# Interface mutations in a minibinder against a bacterial NAD(P)H-dependent oxidoreductase

The target is a bacterial NAD(P)H-dependent oxidoreductase.

Target sequence: MSAHEATTQRSQATQPANNQSADNRQEALRQQILQAFRFRHACKTFDPARKISSEDFATIIEAGRLSPSSFGFEPWQFLLIQNPQLREQLSENSWGGKRQFASASHVLIGMVRRAPGVRHDSDYIRHMMTEVQQLPAEVVNAKGGFFRTFQEQDFNLLESERSLTDWATHQTYLPLANMMTVAALLGIDSCPIEGFVQEVWEQQLQELTGVDNTMFKPVWALALGYRLTEPGEKTRRPLGDVLHRFD

Starting minibinder sequence: MEELRRAFPEIAADDSLTPIEKLFALVEVYDAAKEALREAKGVDPALARAAKGLSQSLKFHILGLIMQNFRKFTEEELSELMKRWMAAANK

Computed backbone of the complex, before any changes:
């Protein structure tokens, strides 16, 4: 608790009492946030008797909905899979999610919009600018042109459908990360999952849910719930191996 | 080119300018950067790289400022701004 003790040092300084209270609240908030990241782990088995409240789930999904994306085009959908038969069928082709699907309170499948739908000239991209972002027509034309140059030249994303779909897939990991963080702040465990066969899930998800697999493909799953057991200690590289400074 | 490089951050940071005033000024700098790029391309590679970098920075700054503020502009202001910007962008 060294950081906690450093916060209390300021109580004797020349600062006003209101500043001490604001500084203490800020340090408490910093420690709360860091505690959530120490709490969060890849939870493999959940307590099946504990369900996330509708209020907490709504908060988690809202964090996903409000997440940023490049140009603001949100090339994702989330499928909430609560039906037990659907979970069972999907888990048969998910080596990384089988136990989580059986026990989790909520299971989300992250879908990415495939390359045709994220091209600069697609109906979806125009819809996002006109209906969702509500941009004036002249701004739509300008932003669309800049997005075209971005795809064609700046990032060379149009060299294949795979490269463009992969760019869109990168965007989907922002809401994934935000939902896991908000869950942890609420004391809710999660597990991000890539351990599945994409081609099989594409077929199954279309058959079971009606999702058009020519338009979307699954890129991750997120299991949410409450832990049965405490995790071991978290390991990460030292900060100096991750953060490189150039002042 | 040095004048244009100085003008961009000076205009962006000028708290005395409204968003629409900043945008008209930034579009003028963008137009000049695009002209410099067209003149330098194939002739002076270092100047062309500098002009291209500046024009790209201005393009996205201008877009961002428009998206943040367009509801505050009159139709006439937005129409004139976009006319000037697109004319410069098509160079």
């Amino acid at each position: 608790m060294s950081a906690h003790e450093a916060t209390t040092q300021r109580s004797q300084a020349t600062q006003p009492a209101n500043n001490q209270s604001a500084d203490n609240r800020q340090e408490a908030l910093r420690q709360q946030i860091l505690q959530a990241f120490r709490f969060r782990h890849a939870c493999k088995t959940f307590d099946p008797a504990r369900k996330i409240s509708s209020e907490d789930f709504a908060t988690i999904i809202e964090a996903g909905r409000l997440s940023p994306s490049s140009f603001g085009f949100e090339p994702w959908q989330f499928l909430l899979i609560q039906n037990p038969q659907l979970r069972e069928q999907l888990s048969e082709n998910s080596w990384g999610g089988k136990r989580q699907f059986a026990s989790a309170s909520h299971v989300l499948i992250g879908m990415v919009r495939r390359a045709p739908g994220v091209r600069h000239d697609s109906d979806y991209i125009r819809h996002m600018m006109t209906e969702v972002q509500q941009l004036p027509a002249e701004v739509v034309n300008a932003k669309g042109g800049f997005f075209r140059t971005f795809q064609e030249q700046d990032f060379n994303l149009l060299e294949s459908e795979r490269s463009l779909t992969d760019w869109a897939t990168h965007q989907t990991y922002l809401p994934l990360a935000n939902m896991m963080t908000v869950a942890a702040l609420l004391g809710i465990d999660s597990c991000p999952i890539e351990g599945f066969v994409q081609e099989v899930w594409e077929q199954q998800l279309q058959e079971l849910t009606g999702v058009d697999n020519t338009m979307f493909k699954p890129v991750w799953a997120l299991a949410l719930g409450y832990r049965l057991t405490e995790p071991g200690e978290k390991t990460r590289r030292p900060l100096g191996d991750v953060l490189h400074r150039f002042d | 080119m040095e004048e244009l490089r100085r003008a961009f951050p000076e205009i962006a940071a000028d708290d005395s300018l409204t968003p629409i005033e900043k945008l008209f000024a930034l579009v003028e700098v963008y137009d000049a950067a695009k002209e410099a790029l067209r003149e330098a391309k194939g002739v002076d590679p270092a100047l062309a790289r500098a002009a291209k970098g500046l024009s790209q920075s201005l393009k996205f700054h201008i877009l961002g400022l428009i998206m943040q503020n367009f509801r505050k502009f009159t139709e006439e202001e937005l129409s004139e701004l976009m006319k000037r910007w697109m004319a410069a962008a098509n160079k």

All structures and outcomes here are computational predictions for the binding interface, not measurements.

## Helix 3 beside target F146

Step 1 makes the mutation K59H in helix 3 of the starting design, where the lysine lies against target F146. Relative to the start, predicted binding deteriorates, and K59 is kept. The variant cannot be placed on the target with confidence, so the contacts of the histidine are unknown. Lysine may suit this site because its slender, flexible chain can lie along an aromatic ring in a way that a short, rigid imidazole cannot.

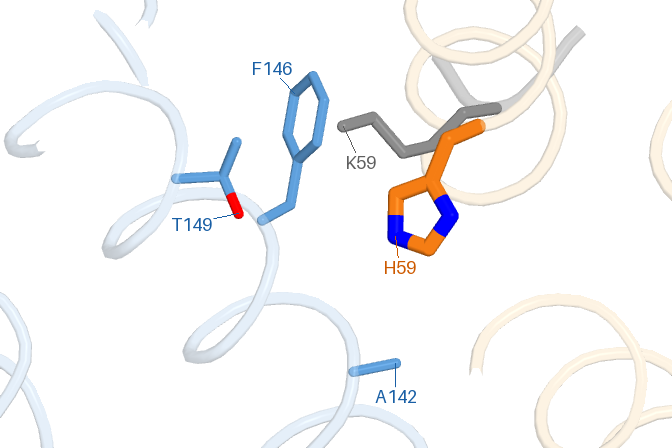
Close-up of K59H, with the old side chain in gray, the new one in orange and target A142, F146 and T149 in blue. Throughout, dashed lines are the polar contacts of just the one model drawn; the discussion ignores those that don't recur across predictions.

## Helix 4 along target E138 to F146

Step 2 introduces S79H in binder helix 4, where the serine only grazes target E138. The modelled grip of this variant on the target tightens, and it becomes the current lead. H79 both rests against target E138 and forms a hydrogen bond with it. The larger side chain probably spans a gap that serine leaves open, bringing a hydrogen-bond donor within reach of the carboxylate.

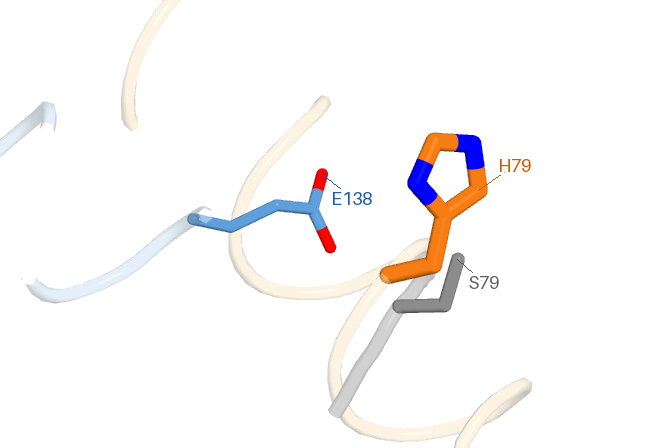
The binder mutation S79H beside target E138.

Step 3 tests M82R, replacing a methionine that sits against target E138 and V139. The prediction classes this mutant as strongly affinity-reducing, and M82 stays. No reliable bound arrangement emerges, so any explanation is tentative. Although arginine could in principle pair with target E138, its large, charged end is probably hard to accommodate next to the nonpolar V139.

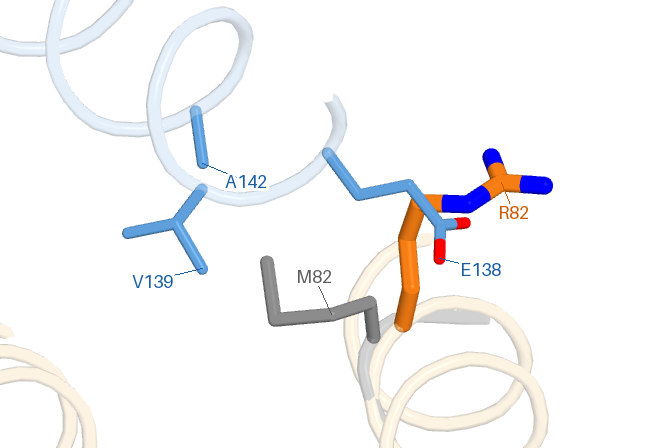
M82R laid onto the earlier design's pose, with target E138, V139 and A142.

Step 4 moves one helical turn along to M86V, where the methionine contacts target A142. Against the target, M86V is predicted to make a worse binder, and it is set aside. The valine holds no consistent contact with the target, although binder L63 gains one with target F146. A short, branched side chain likely cannot reach a partner as small as alanine.

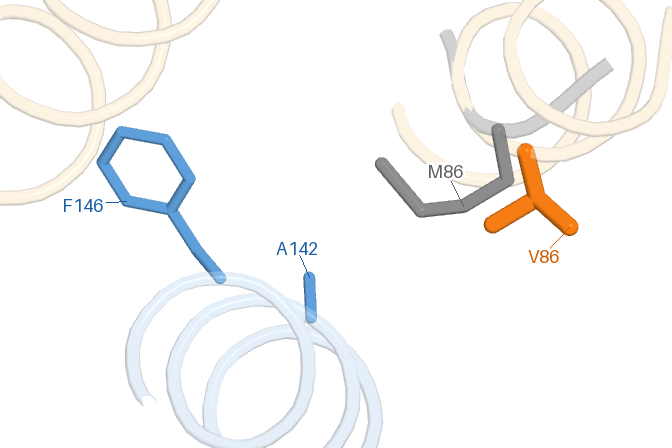
M86V shown with target A142 and F146.

Step 5 exchanges one aromatic residue for another with W85F, at a tryptophan that leans on target F146. With this mutation, the computed interaction is reinforced, and F85 joins H79 in the current lead. The phenylalanine keeps the contact with target F146, and binder A89 now meets that ring too. The smaller side chain may let the end of helix 4 settle closer to the target while preserving aromatic packing.

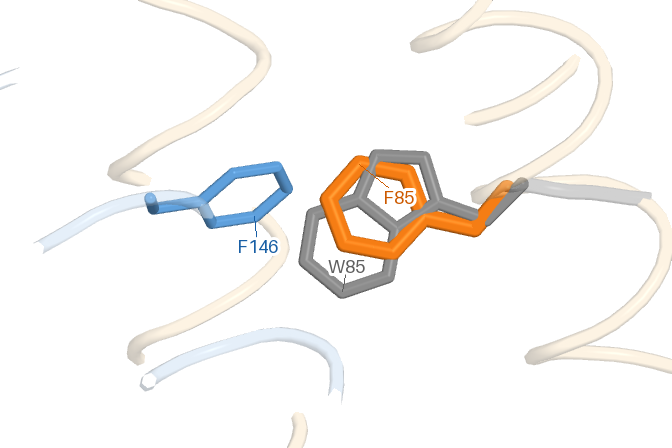
Close-up of W85F and target F146.

## Contacts with target D154 and P136

Step 6 places Q56R in binder helix 3, where the glutamine makes only marginal contact with target D154. The variant is expected to bind more weakly than the current lead, so Q56 is retained. The arginine does form a salt bridge with target D154, and the contacts therefore do not explain the result. One possibility is that ordering a long side chain and stripping water from both charges cost more than the pairing returns.

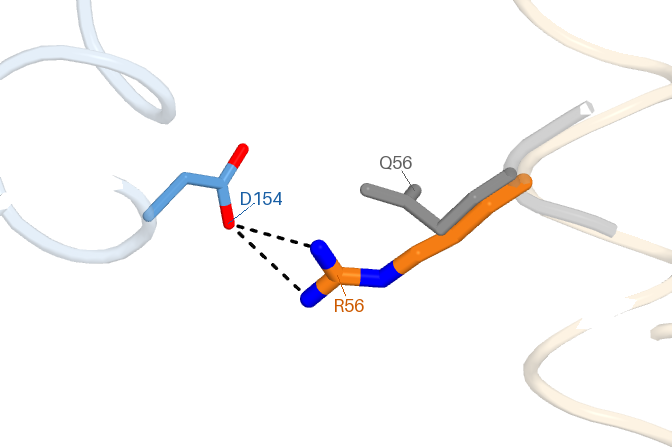
The binder mutation Q56R beside target D154.

Step 7 examines L78M in binder helix 4, whose leucine rests on P136 in a target loop. Relative to the current lead, predicted binding declines, and the leucine stays. The methionine contacts target V139 in place of P136. This shift suggests that the compact, branched leucine fits the proline ring better, and that hydrophobicity alone is not enough here.

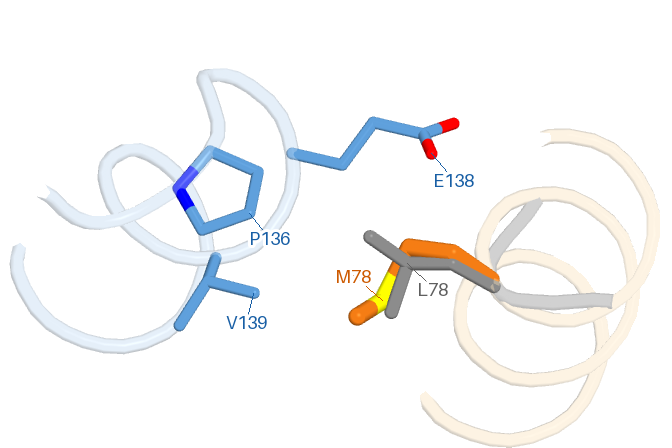
L78M with target P136, E138 and V139.

## The surface around target V139, A142, K143 and F71

Step 8 introduces L63R in binder helix 3, where the leucine lies along target K143. The variant's predicted grip on the target loosens sharply, and the mutation is dropped. The model offers no trustworthy placement of this binder. Leucine probably covers the hydrocarbon part of the target lysine, whereas arginine would disturb that packing and bring two positive charges together.

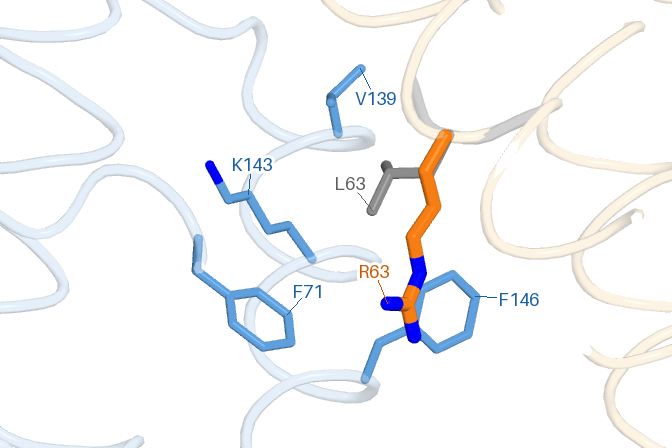
L63R superimposed on the earlier design's pose, with target F71, V139, K143 and F146.

Step 9 returns to binder helix 4 with M86Q, at a methionine that touches both target A142 and F146 in the current lead. This mutant is computed to be strongly affinity-reducing and is not carried forward. The glutamine only brushes target A142 and no longer meets F146. Glutamine has roughly the length of methionine but is polar, while the valine of step 4 is nonpolar but short, so the position appears to need both reach and hydrophobicity.

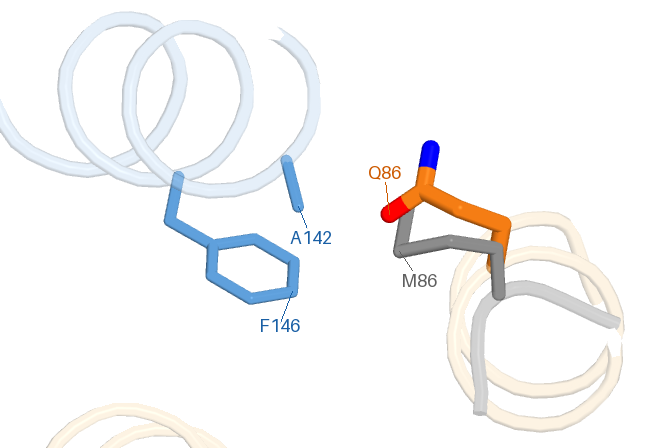
Close-up of M86Q with target A142 and F146.

Step 10 tests F60L in binder helix 3, where the phenylalanine contacts target F146 and the target loop residue F71. In the prediction, F60L makes for a worse binder against this target, and F60 remains. The leucine has no persistent contact with either ring or with any other target residue. It is still hydrophobic, but it probably lacks the reach and flat face needed to engage these aromatic partners.

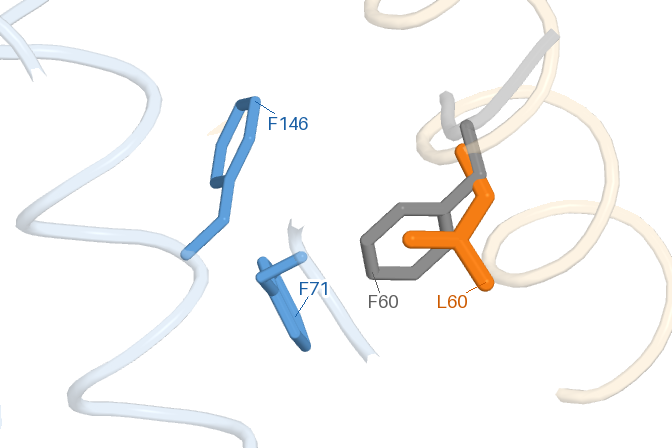
F60L shown with target F71 and F146.

Step 11 makes the mutation M82Y, again replacing the binder methionine that lies against target E138 and V139. Due to M82Y, the modelled interaction is severely undermined, and the current lead is unchanged. As with arginine at this position, the bound arrangement is too uncertain to assign contacts. Both replacements end in a bulky, planar group with polar atoms, which suggests a confined site better served by a slim, nonpolar chain.

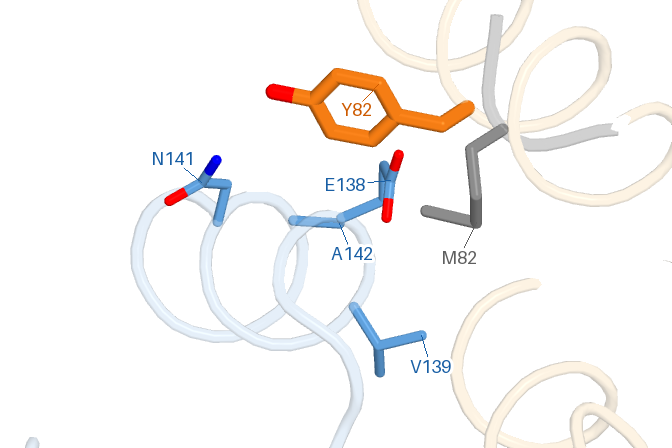
M82Y with target E138, V139, N141 and A142.

Step 12 turns to I66M in binder helix 3, where the isoleucine presses against target V139. This variant is expected to bind much more weakly than the current lead, so I66 is kept. The methionine finds no stable partner on the target, and binder M86, on the neighboring helix, loses its contact with target F146. The rigid, branched isoleucine may help set how both helices sit on the target, which would account for an effect beyond its own position.

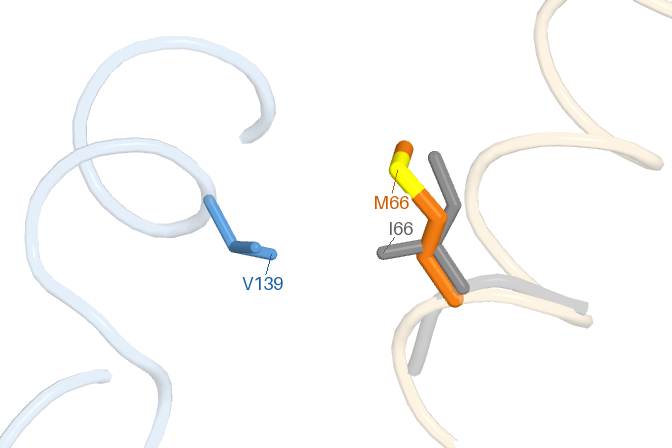
The binder mutation I66M beside target V139.

Step 13 introduces a charge with M67E, at a binder methionine that contacts target L135 and K143. Relative to the current lead, predicted binding improves, and E67 is carried forward with H79 and F85. The glutamate still lies against both target residues and adds a salt bridge with K143. The likely advantage is that its methylene groups preserve the packing while its carboxylate complements the charge of the lysine.

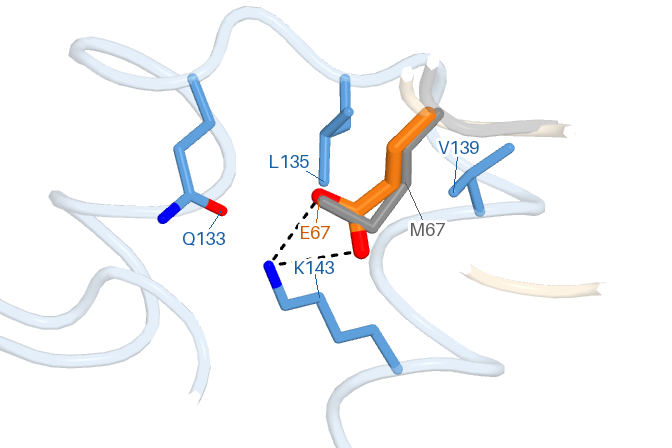
M67E with target Q133, L135, V139 and K143.

## Helix 3 at the target's aromatic residues

Step 14 tests F60N, at a binder phenylalanine whose partner in the current lead is target F71. The computed grip of the variant loosens, and the mutation is not kept. Like the leucine of step 10, asparagine maintains no regular contact with the target. Since a polar and a nonpolar replacement both lose the contact, the size and shape of the ring probably matter more than hydrophobicity alone.

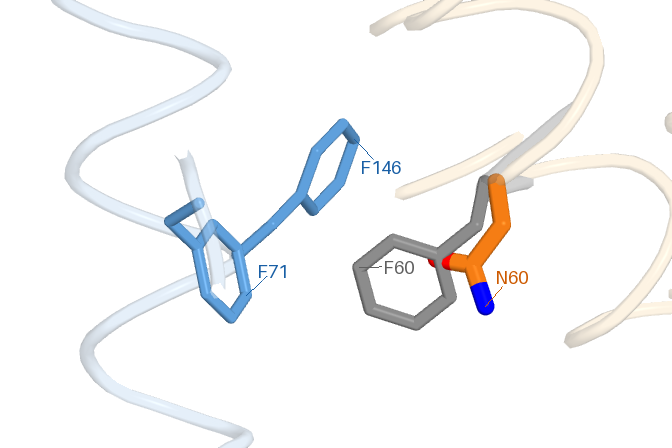
Close-up of F60N with target F71 and F146.

Step 15 makes the adjacent mutation K59F, replacing the binder lysine that rests on target F146. The prediction classes the mutant as strongly affinity-reducing, and K59 stays. The new phenylalanine does contact target F146, but binder F60 shifts from target F71 to F146, while binder F85 and M86 both lose their hold on F146. The added ring seems to rearrange this cluster at the expense of helix 4. Together with K59H, this suggests that a flexible chain fits the position better than a ring.

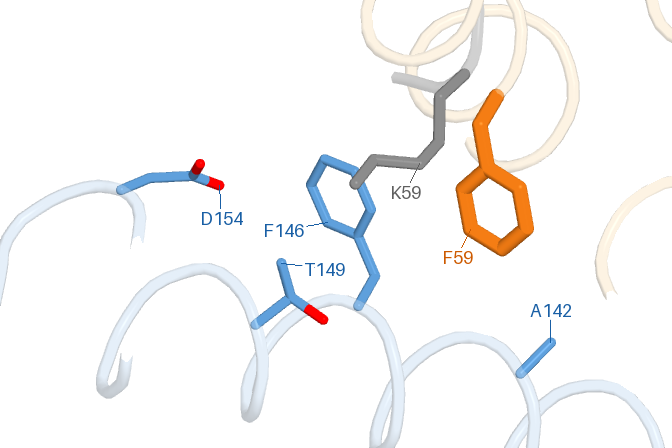
K59F with target A142, F146, T149 and D154.

## The whole interface

The best design overall is M67E/S79H/W85F. It is predicted to bind far better than the starting design, and its interface is modelled with confidence.

Final sequence: MEELRRAFPEIAADDSLTPIEKLFALVEVYDAAKEALREAKGVDPALARAAKGLSQSLKFHILGLIEQNFRKFTEEELHELMKRFMAAANK

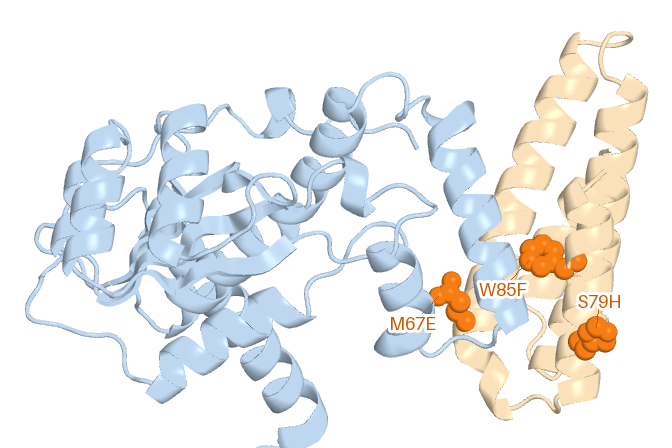
The whole final complex, with the target in pale blue, the binder in pale orange and the side chains of M67E/S79H/W85F as orange spheres.

The predictions favor a binder whose helices 3 and 4 cover the target from L135 to F146 with closely fitted, mostly nonpolar side chains. At the target loop, binder F70 covers L135 and P136, and binder L78 spans P136 and V139. Target V139 is also met by a branched isoleucine at binder position 66 and a slim methionine at 82, while a leucine at 63 lies along target K143. Around target F146, the preferred binder residues are a flexible lysine at 59, phenylalanine rather than tryptophan at 85, and a long, nonpolar methionine at 86 that also reaches target A142. Binder A89 adds to this cluster, and an aromatic ring at 60 engages target F71.

Polar mutations are favored where they add an interaction while keeping or extending packing, as binder E67 does with target K143 and binder H79 with target E138. Binder Q56 and R71 supply further hydrogen bonds, to target D154 and Q134 respectively.

The predictions argue against arginine at binder positions 63 and 82, tyrosine at 82, rings at 59, short or polar residues at 86, and smaller, nonaromatic residues at 60. They also disfavor methionine in place of the branched residues at 66 and 78, and arginine at 56, even though it forms a salt bridge.